Side-chain swaps in a minibinder against a Nudix hydrolase domain

The target is a Nudix hydrolase domain-containing protein from Pseudomonadota.

Target sequence: MPAPALRPGCAALAVMVRGDRVLLVRRANPPDAGLWGFPGGRIEWGETAASAAARELAEETGIQGTPGAVLPVIEAMDRAADGTVRHHYLMVPVLCRWLAGEGAPADDALEVGWFTAGDLETVATQLSDCVAEVAGLAFQAAHAD

Starting binder sequence: QMTFEQWLAENFSEDQQAEILQARADMIQAGKDRLRGGSKQDVKRAKAAFKEAIQRLWDKNNQ

This is the structural model for those sequences.
Amino acid sequence: MPAPALRPGCAALAVMVRGDRVLLVRRANPPDAGLWGFPGGRIEWGETAASAAARELAEETGIQGTPGAVLPVIEAMDRAADGTVRHHYLMVPVLCRWLAGEGAPADDALEVGWFTAGDLETVATQLSDCVAEVAGLAFQAAHAD
Amino acid sequence: QMTFEQWLAENFSEDQQAEILQARADMIQAGKDRLRGGSKQDVKRAKAAFKEAIQRLWDKNNQ
């Protein structure tokens, strides 16, 4: 039998702004274990990116959000020291409007936190690579309304 | 609810935890140094070292 071809995965990120803060979770498990990132995960077969973002948000934080606009897709790739690709994802950031829930870590999330733009600068080294860029776009989108 | 330190304790030996926590401390210190005019390259290296330490030890424990 032929070996299965490796393909990039698809993931959705739930990007929620409340007031002047974005919602982040501290990740368990590699590649970004111990770093802060947006709630999110794999888009399941038959699921839209919007549905995946809302589902992952609820699973990881208990917060319900209404998905809205999609932000530019980002590429996440992680390589081992020997050059082997360990993780490769196209990630779809989906703006989510808060509907209900206070937020508590669950599933693959260790902690939940709300971060201002200033907070993000202060802890920049502890953020997953895409967070600063996506948060900036999210703050712009929220304030344009 | 599980803190990062509790997650480490569940997945890594005490010696492995110490290595990871030192790398985390180095990453946090590089970030503080950056705010006071420190090197962006030092931040990049410290963050990469932290991620690689966890990945290496995780792979070792889960093979």
């Amino acid at each position: 039998m032929p070996a299965p071809a490796l393909r990039p995965g698809c993931a959705a990120l739930a990007v929620m702004v409340r007031g002047d803060r974005v919602l982040l979770v501290r990740r368990a498990n590699p590649p970004d274990a111990g770093l802060w990132g947006f709630p999110g995960g794999r888009i399941e077969w038959g699921e839209t990116a919007a549905s995946a973002a809302a589902r992952e948000l609820a699973e990881e934080t208990g917060i319900q959000g209404t998905p809205g606009a999609v932000l530019p897709v980002i590429e996440a790739m992680d390589r081992a020291a020997d050059g082997t690709v360990r993780h490769h994802y196209l990630m779809v950031p989906v703006l989510c409007r808060w509907l209900a829930g206070e937020g508590a870590p669950a599933d693959d999330a260790l902690e939940v936190g709300w971060f201002t733009a200033g907070d993000l600068e202060t802890v920049a080294t502890q953020l997953s690579d895409c967070v600063a860029e996506v948060a900036g776009l999210a703050f712009q989108a929220a304030h344009a309304d | 609810q599980m803190t990062f330190e509790q997650w480490l304790a569940e997945n890594f030996s005490e010696d492995q935890q110490a290595e990871i926590l030192q790398a985390r401390a180095d990453m946090i210190q590089a970030g503080k140094d950056r705010l006071r005019g420190g090197s962006k390259q030092d931040v990049k290296r410290a963050k990469a070292a932290f991620k690689e330490a966890i990945q290496r030890l995780w792979d070792k424990n889960n093979q």

Every structure and binding outcome here is a computer prediction, and none has been measured.

How would you rate Q29E, in the binder's second helix: helpful, harmful or neutral?

Prediction: Neutral. Neither glutamine nor glutamate keeps a steady contact with the target, so the added negative charge seems to have nothing to act on. The starting sequence remains the best design so far.

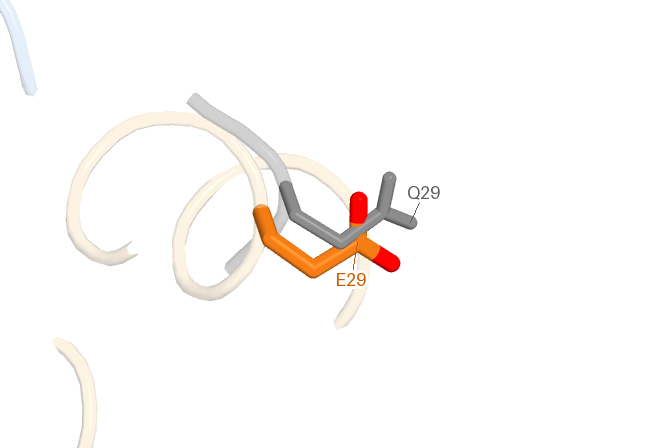
Binder swap Q29E, with the old side chain gray and the new one orange; target residues, blue in close-ups, are too distant to appear here. Throughout, dashed lines are the polar contacts of just the one model drawn; some don't hold up in repeat predictions, and the text doesn't count them.

True or false: K47N, in the binder's third helix, would boost predicted affinity.

Prediction: False; affinity goes down. Binder K47 packs against target T125, hydrogen-bonds to the backbone of target L127 and forms a salt bridge with target D129. With asparagine, the binder cannot be placed confidently on the target. A short, neutral side chain probably lacks the reach and charge for those jobs, and we keep lysine.

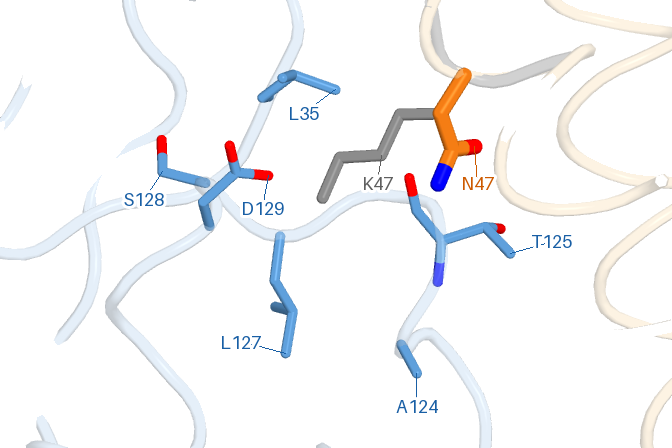
K47N overlaid on the earlier design's pose, near target T125, L127 and D129.

Does the V43A mutant, altered in the third helix, retain less predicted affinity than the best design so far?

Prediction: No, it holds far more. Valine rests against target T125, whereas alanine only grazes it. Elsewhere, binder L35 gains packing against target T122, and binder E52 comes near the like-charged target D78. Trimming the side chain may let the helices settle more comfortably against the target. V43A is carried forward.

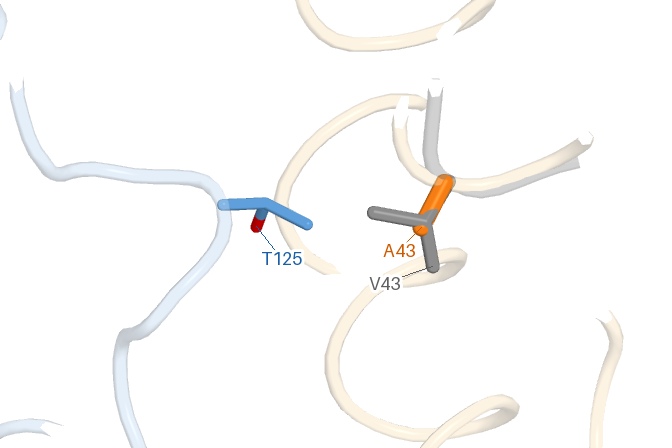
V43A beside target T125.

True or false: F4I, in the first helix, strengthens predicted binding.

Prediction: False; binding gets weaker. Phenylalanine covers target G34 and L110, while isoleucine reaches only G34. Binder W7 also loses its packing on target N29, though it gains a hydrogen bond to the backbone of target A28. The broad ring seems to span this patch better than a branched chain, so phenylalanine stays.

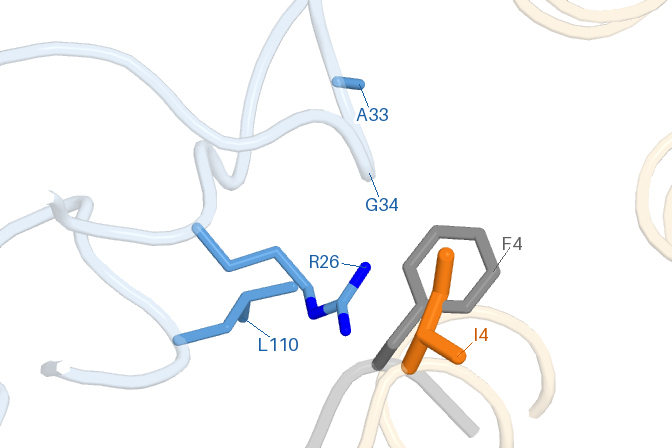
F4I among target R26, A33, G34 and L110.

Take I28F and L35D in the binder's second helix, together with K47Q in its third: do they help, hurt or make no difference?

Prediction: They hurt badly. Binder F28 still packs on target Q126, as isoleucine does. Binder D35 only brushes target E121 and T122, replacing leucine's packing on T122 with an acid near another acid. Binder Q47 hydrogen-bonds to the backbone of target T125 and L127 but has no salt bridge to D129, and binder M27 loses target Q126. Any of these losses could matter, so no single swap takes the blame. None is kept.

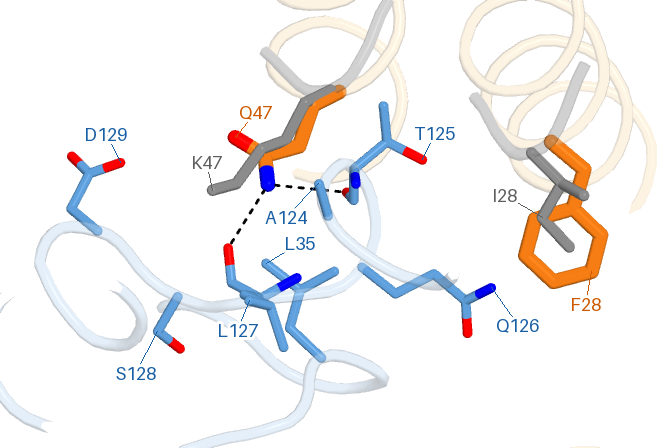
K47Q and I28F, with target T125, Q126, L127 and D129.

True or false: G31N, in the second helix, would raise the binder's computed affinity.

Prediction: False; affinity stays about level. Glycine scarcely meets target T125. Asparagine hydrogen-bonds to the backbone of target E121 and T122 and packs against A124 and T125. Binder F4 also picks up target R26, and binder R34 forms a salt bridge with target E121, while binder L35 lets go of target T122. More contacts need not mean a better design, and we keep glycine.

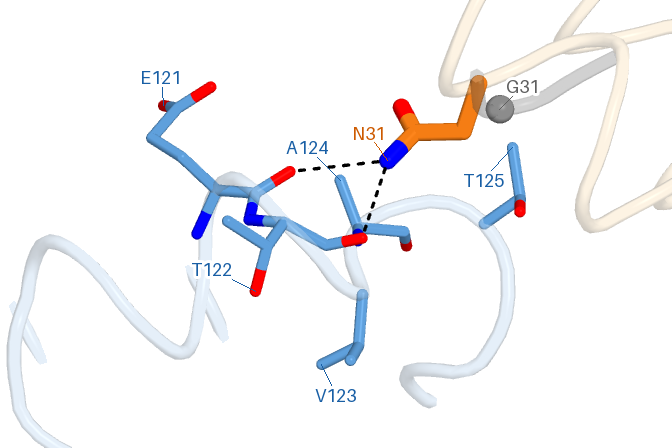
G31N alongside the target stretch from E121 to T125.

With Q1H at its amino terminus, does the binder retain less predicted affinity than the best design so far?

Prediction: No, it retains about the same. Glutamine and histidine both lie against target P105, suggesting that this loop position accepts either polar side chain. The swap is not adopted.

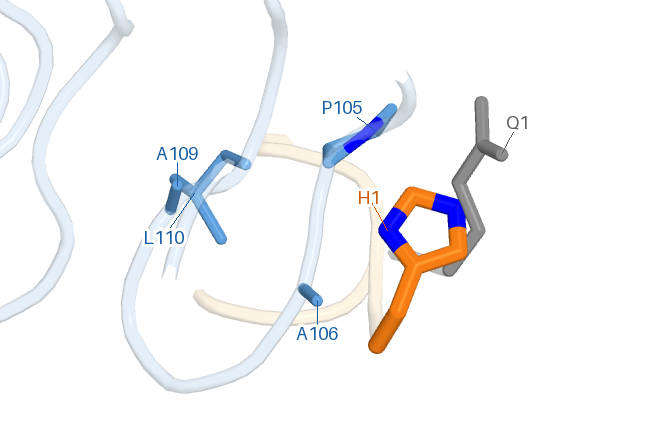
Q1H near target P105, A106, A109 and L110.

True or false: L35F, in the binder's second helix, tightens modelled binding.

Prediction: False; binding weakens. Leucine sits against target T122, but phenylalanine gives that up for a glancing contact with target E121. Binder E52 is no longer close to the like-charged target D78, which does not rescue the mutant. Both side chains are hydrophobic, so shape is the likelier issue. Leucine stays.

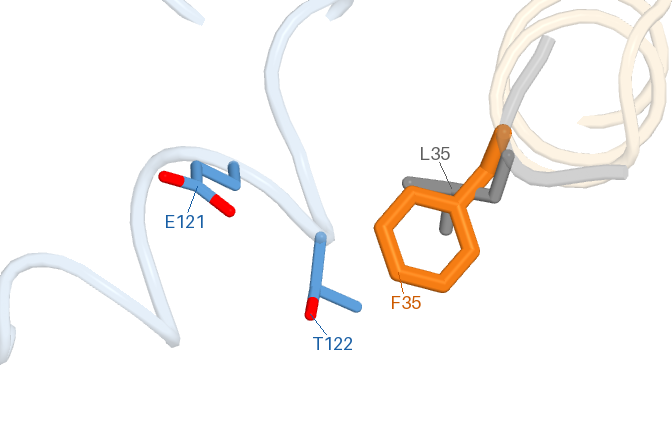
Binder L35F beside target E121 and T122.

How would you rate G31Y in the second helix: helpful, harmful or neutral?

Prediction: Very harmful. Glycine sits just at the edge of target T125, and the tyrosine mutant has no reliable bound arrangement from which to read contacts. Since asparagine is tolerated here, a reasonable inference is that there is room for a modest side chain but not for a large ring. We keep glycine.

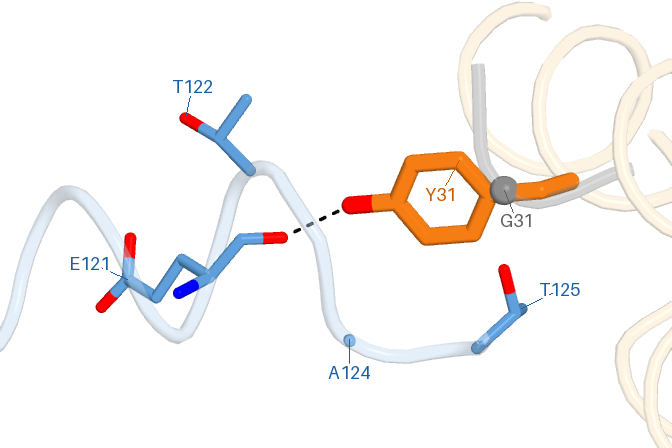
G31Y with target E121, T122, A124 and T125.

True or false: R24V, M27G and L35K, all in the binder's second helix, would together boost predicted affinity.

Prediction: False; affinity falls sharply. Before the swaps, binder R24 lies near the like-charged target R26, and binder L35 packs on target T122. Binder M27 packs against target L35, T125 and Q126, and its backbone hydrogen-bonds to T125. Afterwards, the binder's placement is uncertain. Glycine removes methionine's packing surface and tends to destabilize helices, making M27G a plausible culprit, but its effect is not isolated. All three are set aside.

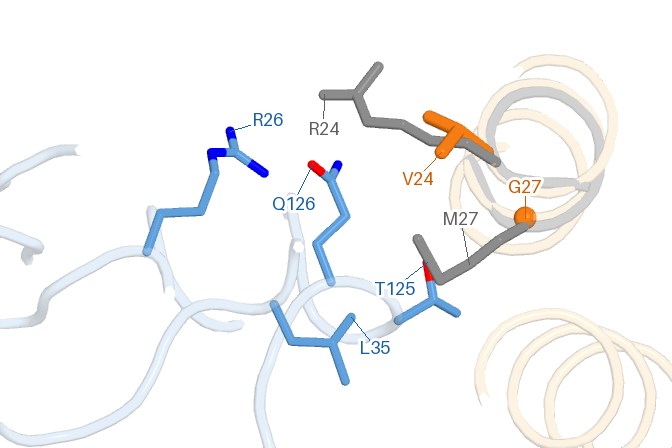
M27G and R24V overlaid on the earlier design's pose, with target R26, L35, T125 and Q126.

Does a mutant with I28N in the second helix and I54V and Q55Y in the third retain less predicted affinity than the best design so far?

Prediction: Yes, much less. The packing of binder I28 on target Q126 and of binder I54 on target A33 dwindles to light contact. Binder Y55 keeps glutamine's contacts with target P30 and R86, adding P31 and a hydrogen bond to the R86 backbone. Binder M27, however, loses its hydrogen bond to target T125 and its packing on Q126. The losses may outweigh what tyrosine adds, though the swaps cannot be judged separately here. None is kept.

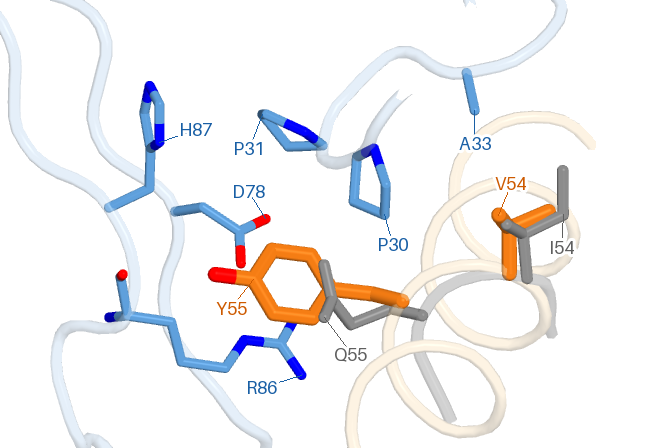
Q55Y and I54V near target P30, P31, A33 and R86.

True or false: T3P, at the start of the first helix, strengthens predicted binding.

Prediction: True, binding improves. Threonine hardly reaches target L110, while proline packs against both L110 and E111 on a target strand. Proline often suits a helix's first turn, where it needs no backbone amide hydrogen, and its rigid ring may present a ready-made packing surface. T3P joins V43A in the best design so far.

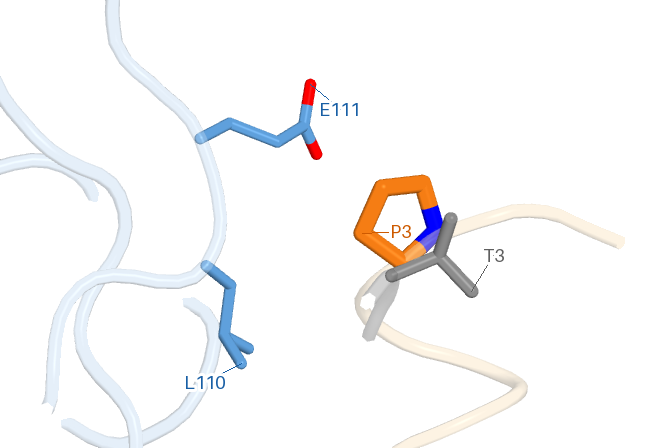
T3P beside target L110 and E111.

Does R24Q, in the second helix, help, hurt or make no difference?

Prediction: It makes little difference. Arginine places a positive charge near target R26, and neutral glutamine only skims that residue. Removing a repulsion sounds useful, but perhaps these flexible side chains already avoid most of its cost. The best design so far is unchanged.

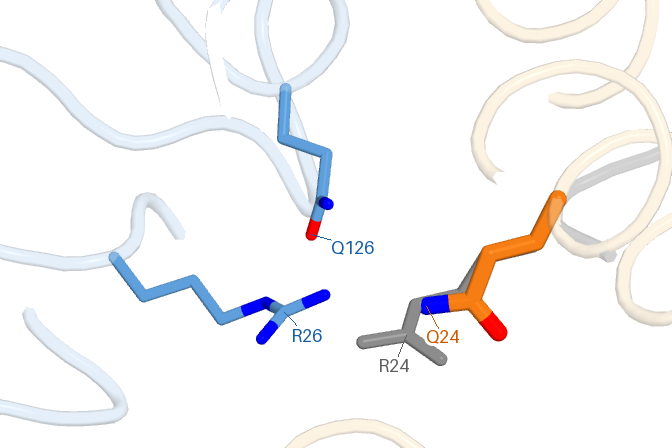
R24Q with target R26 and Q126.

True or false: I54V alone, in the third helix, would increase computed affinity.

Prediction: False; affinity holds about level. Isoleucine packs on target A33, whereas the shorter valine lightly touches target P30 and A33, and binder F50 loses contact with target G34. This tolerance suggests that I54V alone does not explain the earlier drop with I28N and Q55Y, although the binder now also carries T3P. Isoleucine stays.

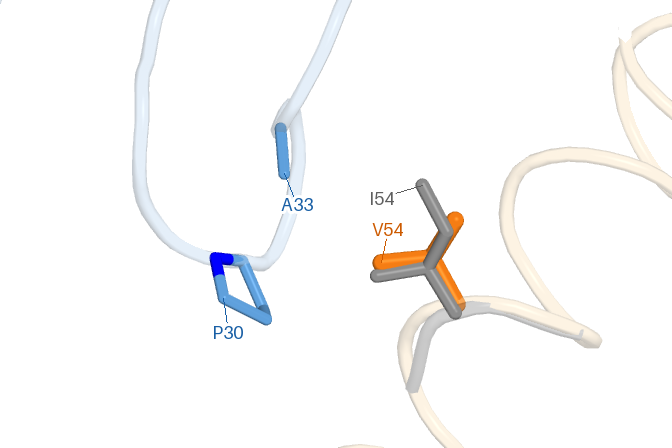
I54V beside target P30 and A33.

Does the W58M mutant, altered late in the third helix, retain less predicted affinity than the best design so far?

Prediction: Yes, it retains less. Tryptophan lies across target loop residues N29 and P30, and methionine keeps only P30. Binder F4 also loses target L110, and binder W7 loses target N29. The wide indole ring may both cover the loop and support the first helix's contacts, so we keep it.

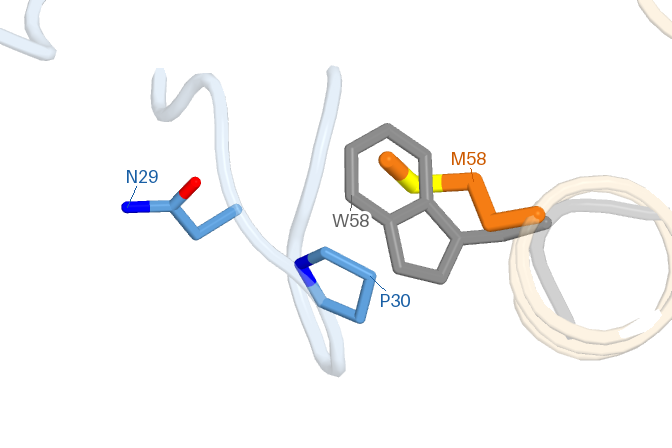
W58M next to target N29 and P30.

True or false: G31R, in the second helix, strengthens modelled binding.

Prediction: False; binding gets much weaker. Where glycine just grazes target T125, arginine forms a salt bridge with target E121, hydrogen-bonds to its backbone and packs on target A124 and T125. Binder L35 loses target T122, but that also happens with the tolerated asparagine, so the contacts do not explain the drop. Excess bulk would fit the results for asparagine, tyrosine and arginine alike. Glycine remains.

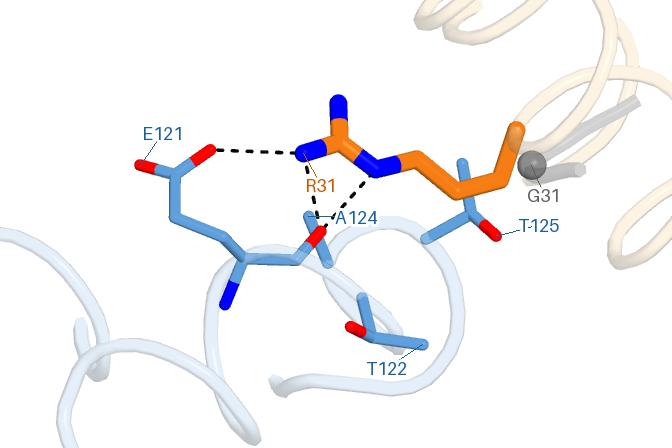
G31R among target E121, T122, A124 and T125.

How would you rate I28Q in the second helix: helpful, harmful or neutral?

Prediction: Harmful. Isoleucine packs against target Q126, while glutamine, like asparagine earlier, makes only marginal contact. Even a polar target residue has carbon atoms to pack against, and a nonpolar partner seems to use them better. We keep isoleucine.

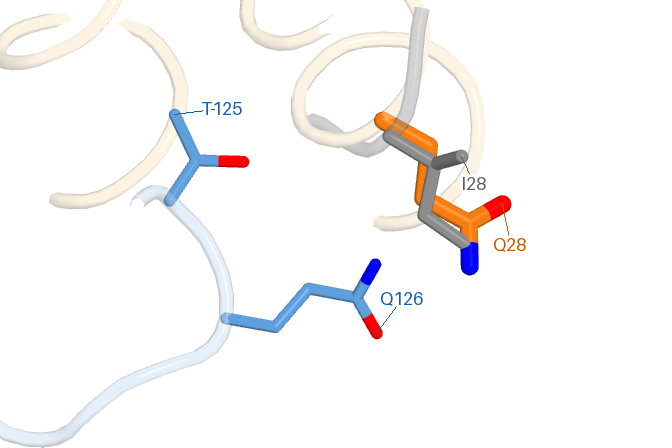
I28Q beside target T125 and Q126.

True or false: M2G in the opening loop, with R24Q and R34M in the second helix, would boost the binder's predicted affinity.

Prediction: True, affinity goes up. Binder position 2 has no steady target contact just before or after the swap, and binder position 34 only brushes target A124 either way. R24Q removes the like charge near target R26, but it is neutral on its own. The gain therefore seems to need at least one of the other swaps, and the contacts do not show why. All three are carried forward.

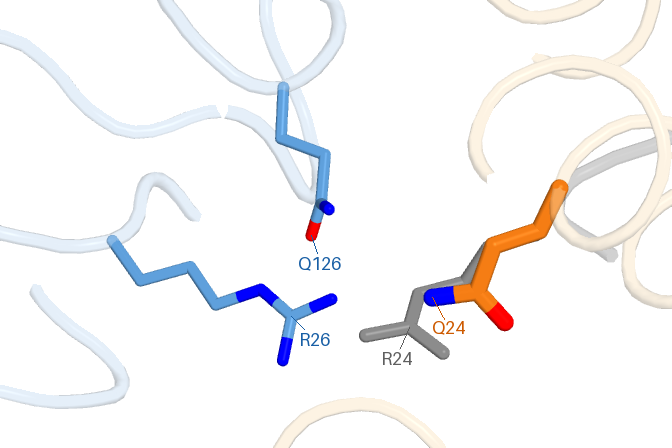
R24Q near target R26 and Q126.

The best design overall carries M2G, T3P, R24Q, R34M and V43A. It is predicted to bind far better than the start, with a confidently modelled interface.

Its sequence: QGPFEQWLAENFSEDQQAEILQAQADMIQAGKDMLRGGSKQDAKRAKAAFKEAIQRLWDKNNQ

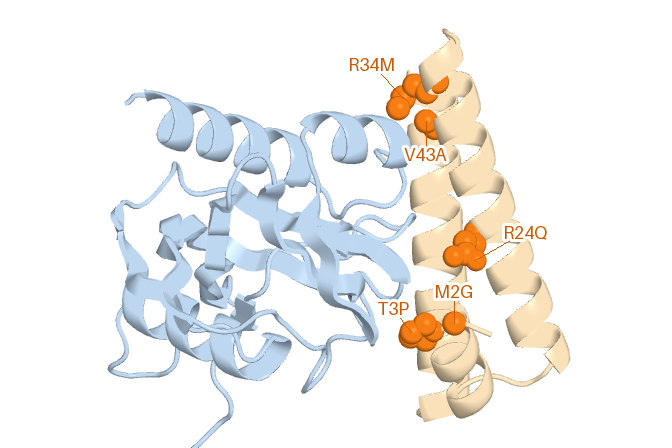
The whole final complex, with the target pale blue, the binder pale orange and the side chains that differ from the start as orange spheres.

What, then, does this target want from a binder? Around target N29, P30, G34 and L110, the predictions favor broad aromatic side chains at binder F4 and W58, with proline at binder position 3 against target L110 and E111. Along target T122 to D129, they favor aliphatic packing from binder I28 and L35, the reach and positive charge of binder K47, and a small alanine at binder position 43, the only single swap to give a large gain.

Binder W7, M27, F50 and I54 add modelled packing, and binder K51 and E52 form salt bridges with target D32 and R86, respectively. Of these, only I54 is varied alone, and it tolerates valine. M2G, R24Q and R34M are favored as a set.

The predictions argue against large side chains at binder position 31, where glycine or asparagine serves. They also disfavor phenylalanine at binder position 35, glutamine at 28, asparagine at 47, and trading the rings at 4 and 58 for isoleucine and methionine. On this surface they appear to reward a side chain of the fitting size more than one that simply adds contacts.